# Mutational analysis of a nanobody designed against a Clostridium GDSL-type esterase/lipase family protein

Target, a GDSL-type esterase/lipase family protein from Clostridium: MKKIVCIGDSLTSGFGVSKSHSWFSLLENKFSKYLWVNKGINGDTTLGMMDRFYEDVIDEKPNMVIIMGGSNDFLSHRSVESTLDNIKFLVKDALDNHIIPILGIPPFIICSMAMESWDPYCNYALMNSKLELYQNLLKEYSIKENLLVLNFYDLFKNLSINNSIEHFYTDGLHLNSKGQNEMFLLIENLINGINNP

Starting nanobody (numbered sequentially, not by an antibody scheme): QVQLVESGGGLVQAGDSLRLSCAASGRLDSRYQMGWFRQAPGKERERVASIGLRRGLTDYADSVKGRFTISRDNAKRTLYLQMNTLKPEDTAVYYCAAGRGIFYSYWGQGTQVTVSS

Computed backbone of the complex, before any changes:
């Protein structure tokens, strides 16, 4: 039985929706022959992920790990460069332990919604500019290292062409059931591609 | 429940050192991190340093890098902040905190540090 661990923050834990509507639960139901393990922690940073990676991922001995983090790094004023370095460390640790890393690129946020629902004095515009630079660097890194990628940033950017992007968000930082379903479909597509190359 | 109690604050001169201590009672899940925060009058509370409880990975605010060192004595359940080369702008109430990610659920009452020029 193949085992997939998902490590990250609230975007991985499924914050903001009922359990049954999270992308994780949708994947568990669709790919029930896999053992899915959720290691999302609300509010986590990439440094926090590094601190727990061995216990939460390596010791689980999964075939694959989905690694997605950085949004809270930027919300807490950490640099893009240090955040990227932490992700590179996690990818190397997975590879060194014969685990296939899948790199999750987090979506942008909706600043006006975040200001309304969360601390209005946080610099959400700066967070978004850091997320934009970060997703470019993650794409470059993934190409250089030939990594499997789940680009949720581009997913929602493309959806915004023909939709009001607020349609997919609860509070500007997190996705609603519709956004969760879009994330599920992207991951489903990746998993199907692995199974039927 | 977790209780956090700070000590070691005081009045010092610029250039001096101080060591803050934070005694923790109760048990924290190993996925928690601990940190030091500070708040000067009329300013927002800011993170000074943090340390993870599993591997002890540390992170520092830019304003204190190279001058401050966070550490933890697991046997004593005590968090420390060694503050060297203190400046008047380090004047603040310092808080010990524990939480997961960026969400700190447990806070101490604070200890005053005053650095005179």
């Amino acid at each position: 039985m193949k085992k997939i661990v998902c490590i990250g923050d609230s975007l991985t834990s499924g914050f903001g929706v009922s359990k049954s509507h999270s992308w994780f639960s949708l994947l568990e139901n669709k790919f029930s022959k896999y053992l899915w393990v959720n290691k999302g922690i609300n509010g986590d940073t990439t440094l926090g992920m590094m601190d727990r990676f061995y216990e939460d991922v390596i010791d689980e001995k999964p075939n694959m790990v989905i690694i997605m983090g950085g949004s809270n790094d930027f919300l807490s004023h950490r640099s893009v460069e240090s955040t990227l370095d932490n992700i590179k460390f996690l990818v190397k640790d997975a590879l060194d332990n014969h685990i296939i890393p899948i790199l999750g690129i987090p979506p942008f946020i909706i600043c006006s919604m975040a200001m309304e629902s969360w601390d209005p004095y946080c610099n959400y515009a700066l967070m978004n500019s850091k997320l934009e630079l970060y997703q470019n660097l993650l794409k470059e890194y993934s190409i250089k290292e030939n990594l499997l990628v789940l680009n949720f940033y581009d997913l929602f950017k493309n959806l915004s062409i023909n939709n009001s992007i607020e349609h997919f968000y609860t509070d500007g930082l997190h996705l609603n059931s519709k956004g969760q379903n879009e994330m599920f479909l992207l991951i489903e597509n990746l998993i199907n591609g692995i199974n039927n190359p | 429940q977790v209780q956090l109690v700070e000590s070691g604050g005081g009045l010092v001169q610029a250039g001096d050192s101080l060591r803050l201590s934070c005694a923790a009672s109760g048990r924290l899940d190993s996925r928690y991190q601990m940190g030091w925060f500070r708040q000067a009058p009329g300013k927002e509370r800011e993170r000074v340093a943090s340390i993870g409880l599993r591997r002890g990975l540390t992170d520092y605010a830019d304003s204190v890098k190279g001058r401050f060192t966070i550490s933890r004595d697991n046997a004593k359940r005590t968090l420390y902040l060694q503050m060297n080369t203190l400046k008047p702008e380090d004047t603040a109430v310092y808080y010990c905190a524990a939480g997961r990610g960026i969400f700190y659920s447990y806070w101490g009452q604070g200890t005053q540090v005053t650095v005179s020029s």

All structures and binding outcomes were predicted by computation, and none was measured.

## 1. Arg55 to Lys

Mutating binder Arg55 to Lys in CDR2 left predicted affinity about level with the starting design, which remained the reference. The arginine had packed against target Asp51 and hydrogen-bonded to it through the binder backbone. Lysine lost the packing but preserved the bond and the positive charge, which apparently sufficed.

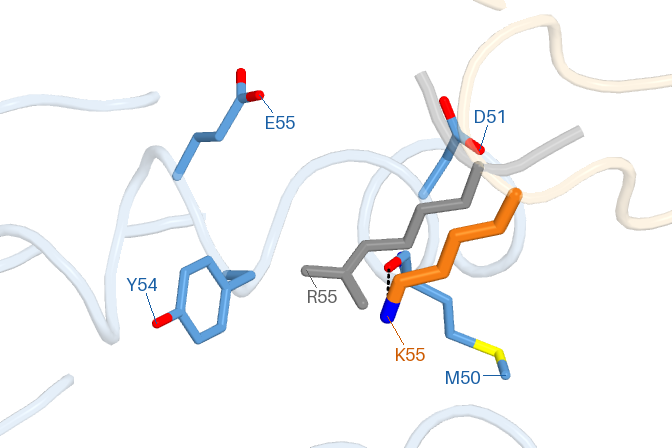
Binder Arg55 (gray) to Lys (orange), with target Met50, Asp51, Tyr54 and Glu55 in blue. Only one of the repeated predictions is pictured each time, with dashes for its possible hydrogen bonds; the discussion ignores those that don't recur across predictions.

## 2. Ile102 to Asn

The CDR3 mutation Ile102 to Asn came out behind in the prediction. In the reference, the isoleucine made a main-chain hydrogen bond with target Gly43 and rested against Gly43, Asn72 and Leu75. The variant could not be placed reliably on the target. Asparagine is similar in size but polar, suggesting that this patch preferred a hydrophobic side chain.

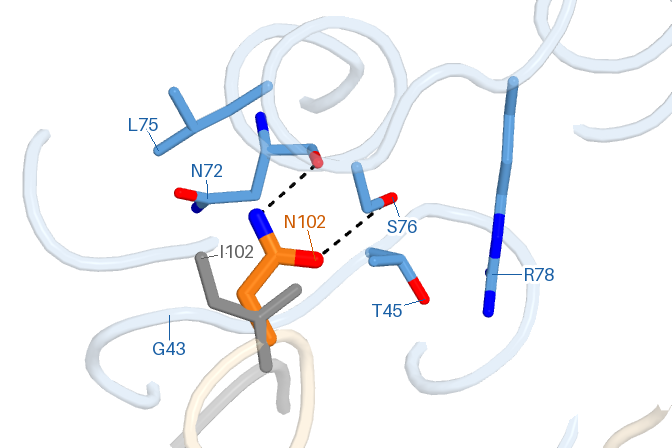
Binder Ile102 to Asn, near target Gly43, Asn72 and Leu75.

## 3. Ile102 to Arg

Changing binder Ile102 to Arg was expected to reduce affinity. No dependable binding mode emerged, so the new contacts were unknown. A long, charged side chain was probably a poor substitute for compact hydrocarbon against target Gly43, Asn72 and Leu75.

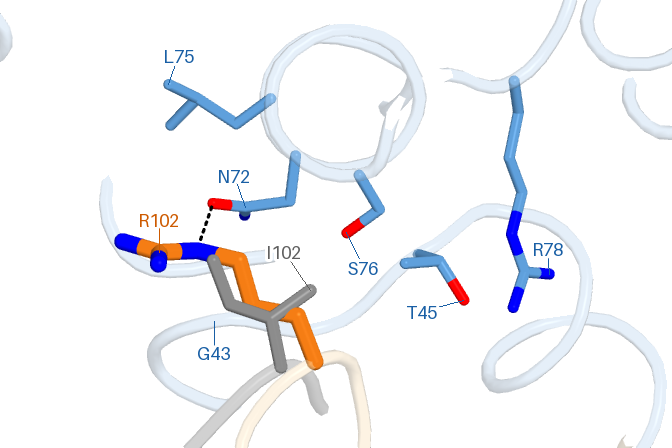
Binder Ile102 to Arg, with target Gly43, Asn72, Leu75 and Arg78.

## 4. Gly52 to Arg

With Gly52 changed to Arg in CDR2, the binder fell behind the reference in the prediction. Glycine had only grazed Asp51 on a target helix, and the variant's placement was uncertain. Proximity to an acidic residue was thus not enough to favor arginine, whose shape or charge may have been hard to accommodate.

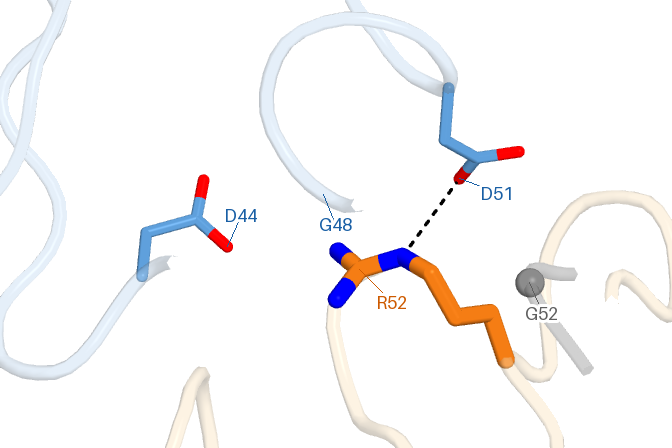
Binder Gly52 to Arg, beside target Asp44, Gly48 and Asp51.

## 5. Arg54 to Pro

Predicted affinity dropped when CDR2 Arg54 was mutated to Pro. The arginine had formed salt bridges with target Glu55 and Asp56, packed against target Arg52 and Glu55, and hydrogen-bonded through its backbone to target Asp51. The variant gave no trustworthy complex. Proline lacks both the charge and the backbone amide hydrogen and also constrains the loop, so several causes were plausible.

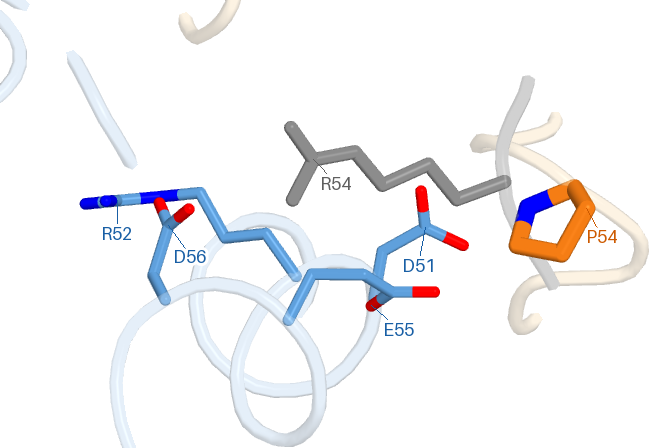
Binder Arg54 to Pro, overlaid on the reference pose, with target Asp51, Arg52, Glu55 and Asp56.

## 6. Asp59 to Tyr

The variant carrying Asp59 to Tyr in CDR2 came out behind in the prediction. Aspartate had lain against target Leu47 and formed a salt bridge with target Arg78. The new binding geometry was unresolved, leaving either the lost charge or the added bulk as a possible explanation.

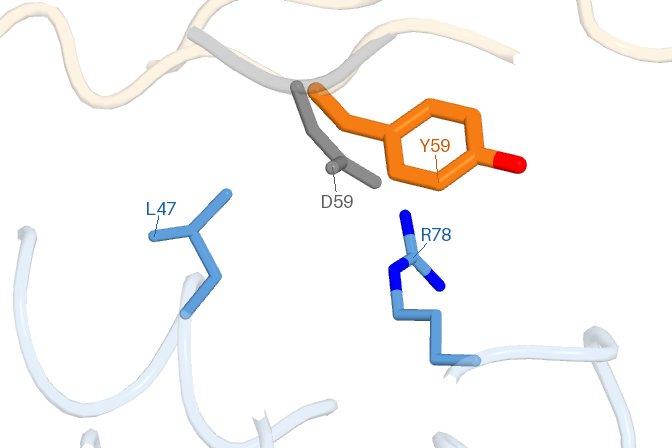
Binder Asp59 to Tyr, overlaid on the reference pose, with target Leu47 and Arg78.

## 7. Ile102 to Ser

Mutation of binder Ile102 to Ser was predicted to weaken binding. The complex could not be modelled with confidence, but serine offers little surface to replace the packing against target Gly43, Asn72 and Leu75. Small, medium and long polar replacements had all fared worse, pointing to a need for nonpolar character.

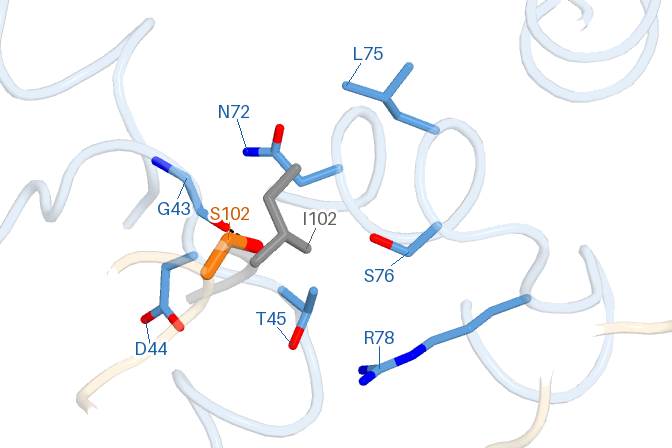
Binder Ile102 to Ser, with target Gly43, Thr45, Asn72 and Leu75.

## 8. Gly101 to Pro

Changing Gly101 to Pro in CDR3 put the binder behind in the prediction. The glycine had made only glancing contact with target Gly43 and Asp44, and the variant had no well-defined position on the target. Proline may have distorted the loop that presented the main chain of binder Ile102 to target Gly43.

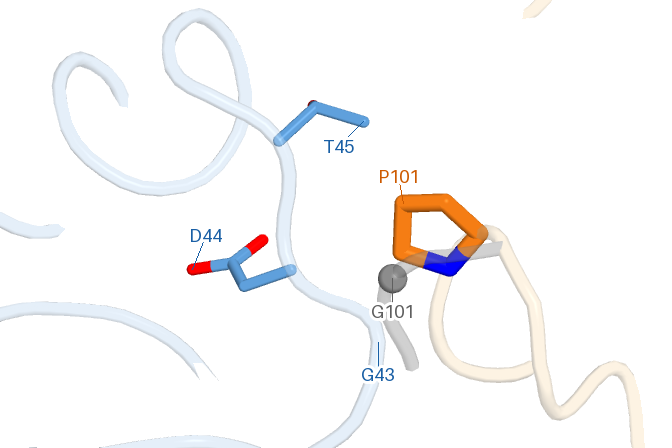
Binder Gly101 to Pro, overlaid on the reference pose, with target Gly43, Asp44 and Thr45.

## 9. Asp59 to Gly

Binder Asp59 to Gly was expected to lower affinity. It removed the side chain that had met target Leu47 and Arg78, and no reliable arrangement was found. Because glycine and tyrosine were both unfavorable, loss of the carboxylate offered a simpler explanation than crowding.

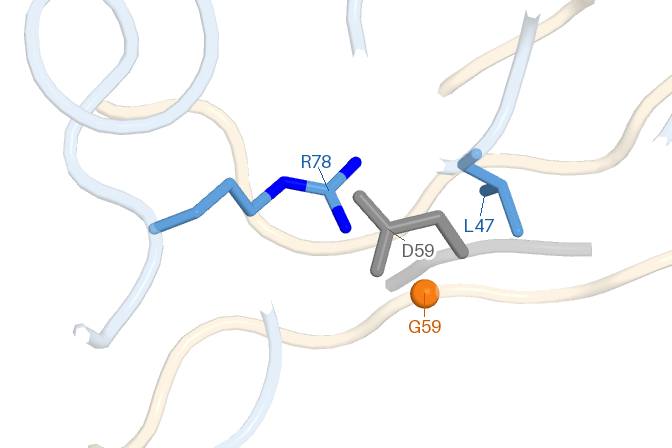
Binder Asp59 to Gly, opposite target Leu47 and Arg78.

## 10. Gly56 to Pro

The CDR2 mutation Gly56 to Pro came out about even in the prediction, and the starting design stayed the reference. Glycine had brushed target Asp51, whereas proline made no persistent contact. Binder Arg54 exchanged its backbone hydrogen bond to target Asp51 for a salt bridge, and binder Ile102 lost its packing against target Leu75. These shifts may have been minor or offset one another.

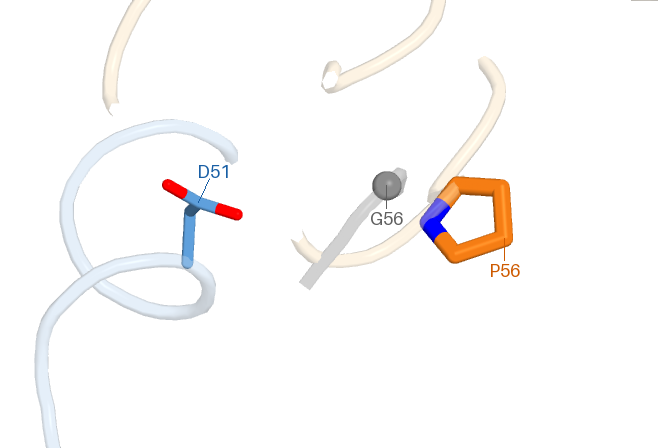
Binder Gly56 to Pro, near target Asp51.

## 11. Arg100 to Gln

Mutating Arg100 to Gln in CDR3 was expected to enhance affinity, and this variant became the reference. Arginine had only skimmed target Ile41 and Asn42, whereas glutamine packed against Ile41. A shorter, neutral side chain may have settled more easily on that hydrophobic residue. The gain came even though binder Ile102 no longer packed against target Leu75.

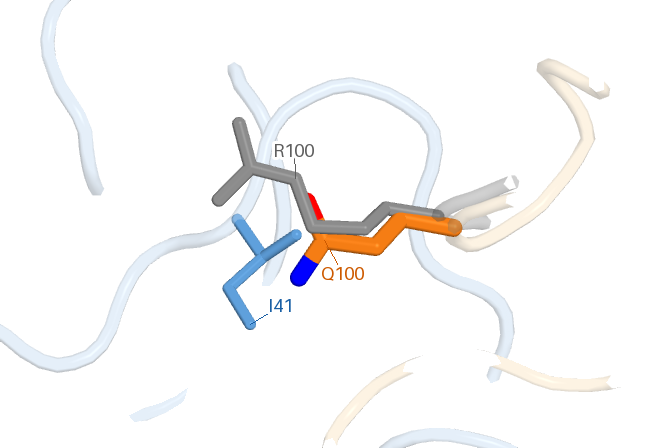
Binder Arg100 to Gln, beside target Ile41.

## 12. Ser105 to Asp

Added to the Gln100 reference, CDR3 Ser105 to Asp made no appreciable difference to predicted affinity and was not retained. Neither residue contacted the target consistently, so the new negative charge apparently had no partner there.

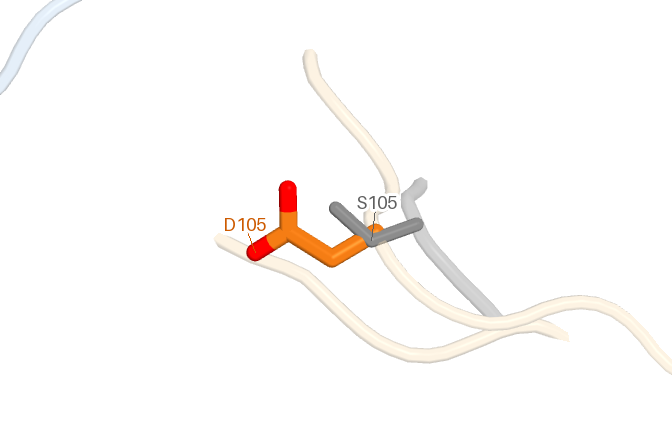
Binder Ser105 to Asp, with no target residue close enough to be drawn.

## 13. Leu28 to Thr

The prediction placed Leu28 to Thr, in CDR1, roughly level with the reference, which was kept. Neither side chain engaged the target steadily. Binder Ile102 recovered its packing against target Leu75 without evident benefit, suggesting that this particular contact was not decisive.

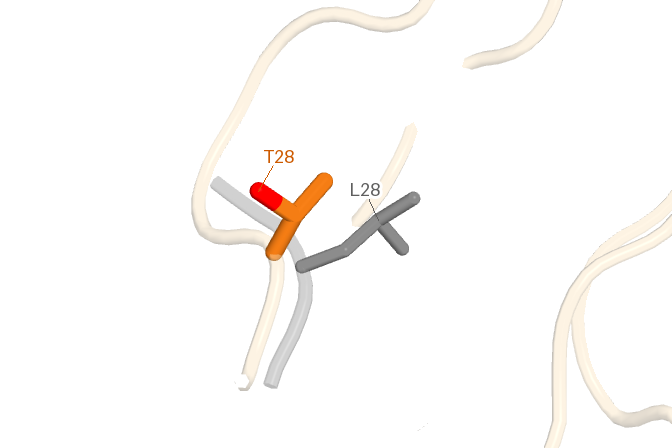
Binder Leu28 to Thr, with no target residue within drawing range.

## 14. Gly52 to Tyr

The variant with binder Gly52 changed to Tyr came out far ahead in the prediction and became the reference, retaining Gln100. Where glycine had scarcely reached target Asp51, tyrosine packed against target Leu47, Gly48 and Asp51 and hydrogen-bonded to target Thr45 and the backbone of Gly48. Elsewhere, binder Ile102 regained its packing against target Leu75, while binder Arg54 lost its backbone bond to target Asp51 and its packing against target Arg52.

The ring appeared to fill unused space along the helix while positioning a hydroxyl near polar partners. Since arginine had been unfavorable here, the benefit probably depended on this shape and chemistry rather than on size alone.

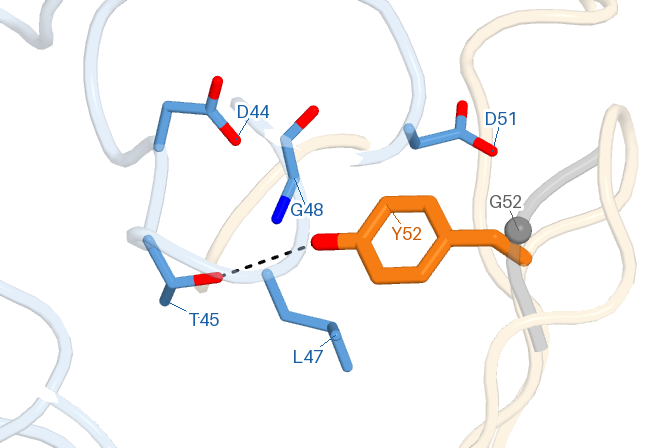
Binder Gly52 to Tyr, with target Asp44, Thr45, Leu47, Gly48 and Asp51.

## 15. Leu28 to Ser

Binder Leu28 to Ser was expected to reduce affinity relative to the new reference and was not carried forward. Neither residue made a lasting target contact. Binder Tyr52 lost its bond to the backbone of target Gly48, while binder Arg54 regained its backbone bond to target Asp51. An indirect effect on the loops was possible, but threonine had been tolerated in the earlier reference, and the contacts did not clearly explain the result.

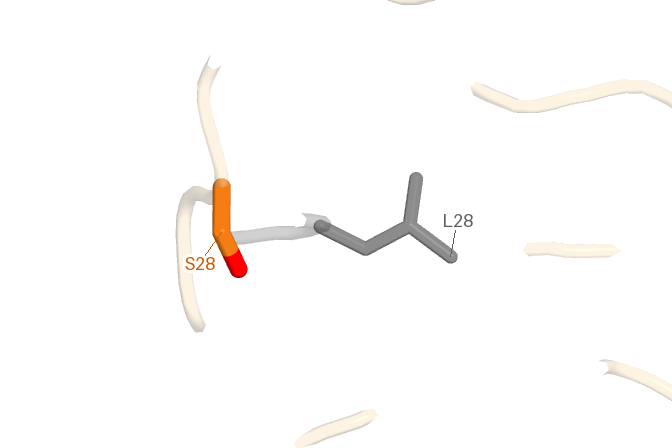
Binder Leu28 to Ser, with no target residue near enough to show.

## 16. Asp59 to Leu

Changing binder Asp59 to Leu left the variant far behind in the prediction. Leucine packed against target Leu47 and Arg78 but could not form the aspartate's salt bridge. Binder framework Arg47 also lost its packing against target Arg78, and binder Tyr52 lost its bond to the target Gly48 backbone. All tested replacements of Asp59 removed its charge and were unfavorable. The carboxylate may have both held target Arg78 and eased its repulsion from the nearby binder Arg47.

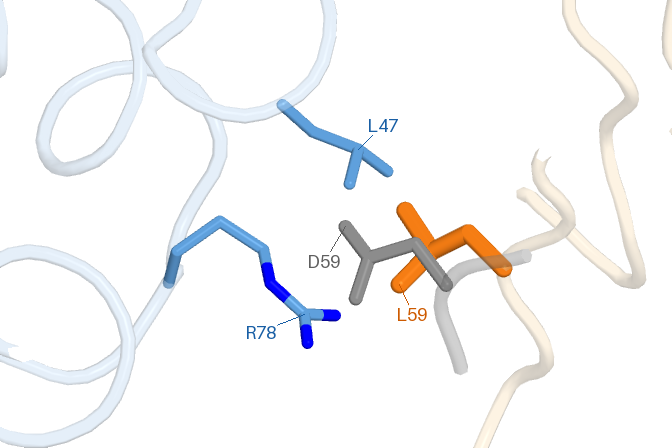
Binder Asp59 to Leu, with target Leu47 and Arg78.

## Final design and interface preferences

The best design combined Gly52 to Tyr with Arg100 to Gln. It came out far ahead of the starting nanobody in the prediction, and its interface was modelled with moderate confidence.

Final sequence: QVQLVESGGGLVQAGDSLRLSCAASGRLDSRYQMGWFRQAPGKERERVASIYLRRGLTDYADSVKGRFTISRDNAKRTLYLQMNTLKPEDTAVYYCAAGQGIFYSYWGQGTQVTVSS

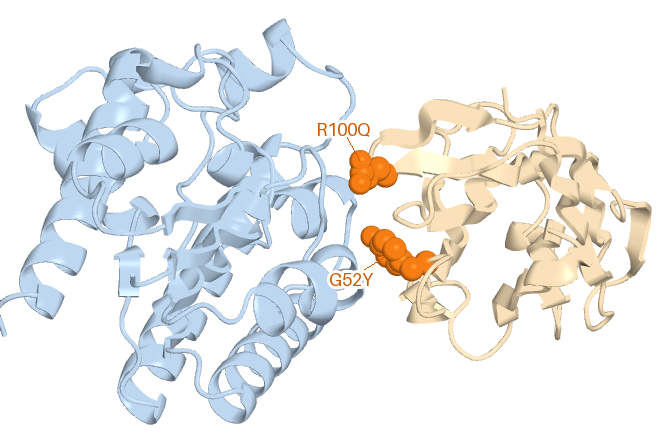
The final complex, with the target in pale blue, the binder in pale orange and the side chains changed from the start as orange spheres.

The predictions favored a binder whose CDR2 covered the target's helical surface around Leu47 and Asp51. Tyrosine at binder position 52 gave the largest gain, combining aromatic packing with hydrogen bonds. Binder Leu57, which was not varied, lay against target Leu47, Met50 and Asp51. Complementary charges flanked this patch: binder Asp59 paired with target Arg78, binder Arg54 with target Asp51 and Glu55, and binder Arg55 with target Glu55. Lysine was tolerated at binder position 55 in the starting design.

Along the target loop from Ile41 to Gly43, the predictions favored neutral glutamine over arginine at binder position 100, flexible glycine over proline at 101, and hydrophobic isoleucine at 102. Binder Phe103, also not varied, added packing against target Asn42 and Gly43.

The predictions disfavored removing the negative charge at binder position 59, placing polar or charged residues at 102, and introducing arginine at 52, proline at 54 or 101, or serine at 28. Overall, they favored filling space beside the helix with a well-matched side chain while preserving the charge pairing and hydrophobic packing around it.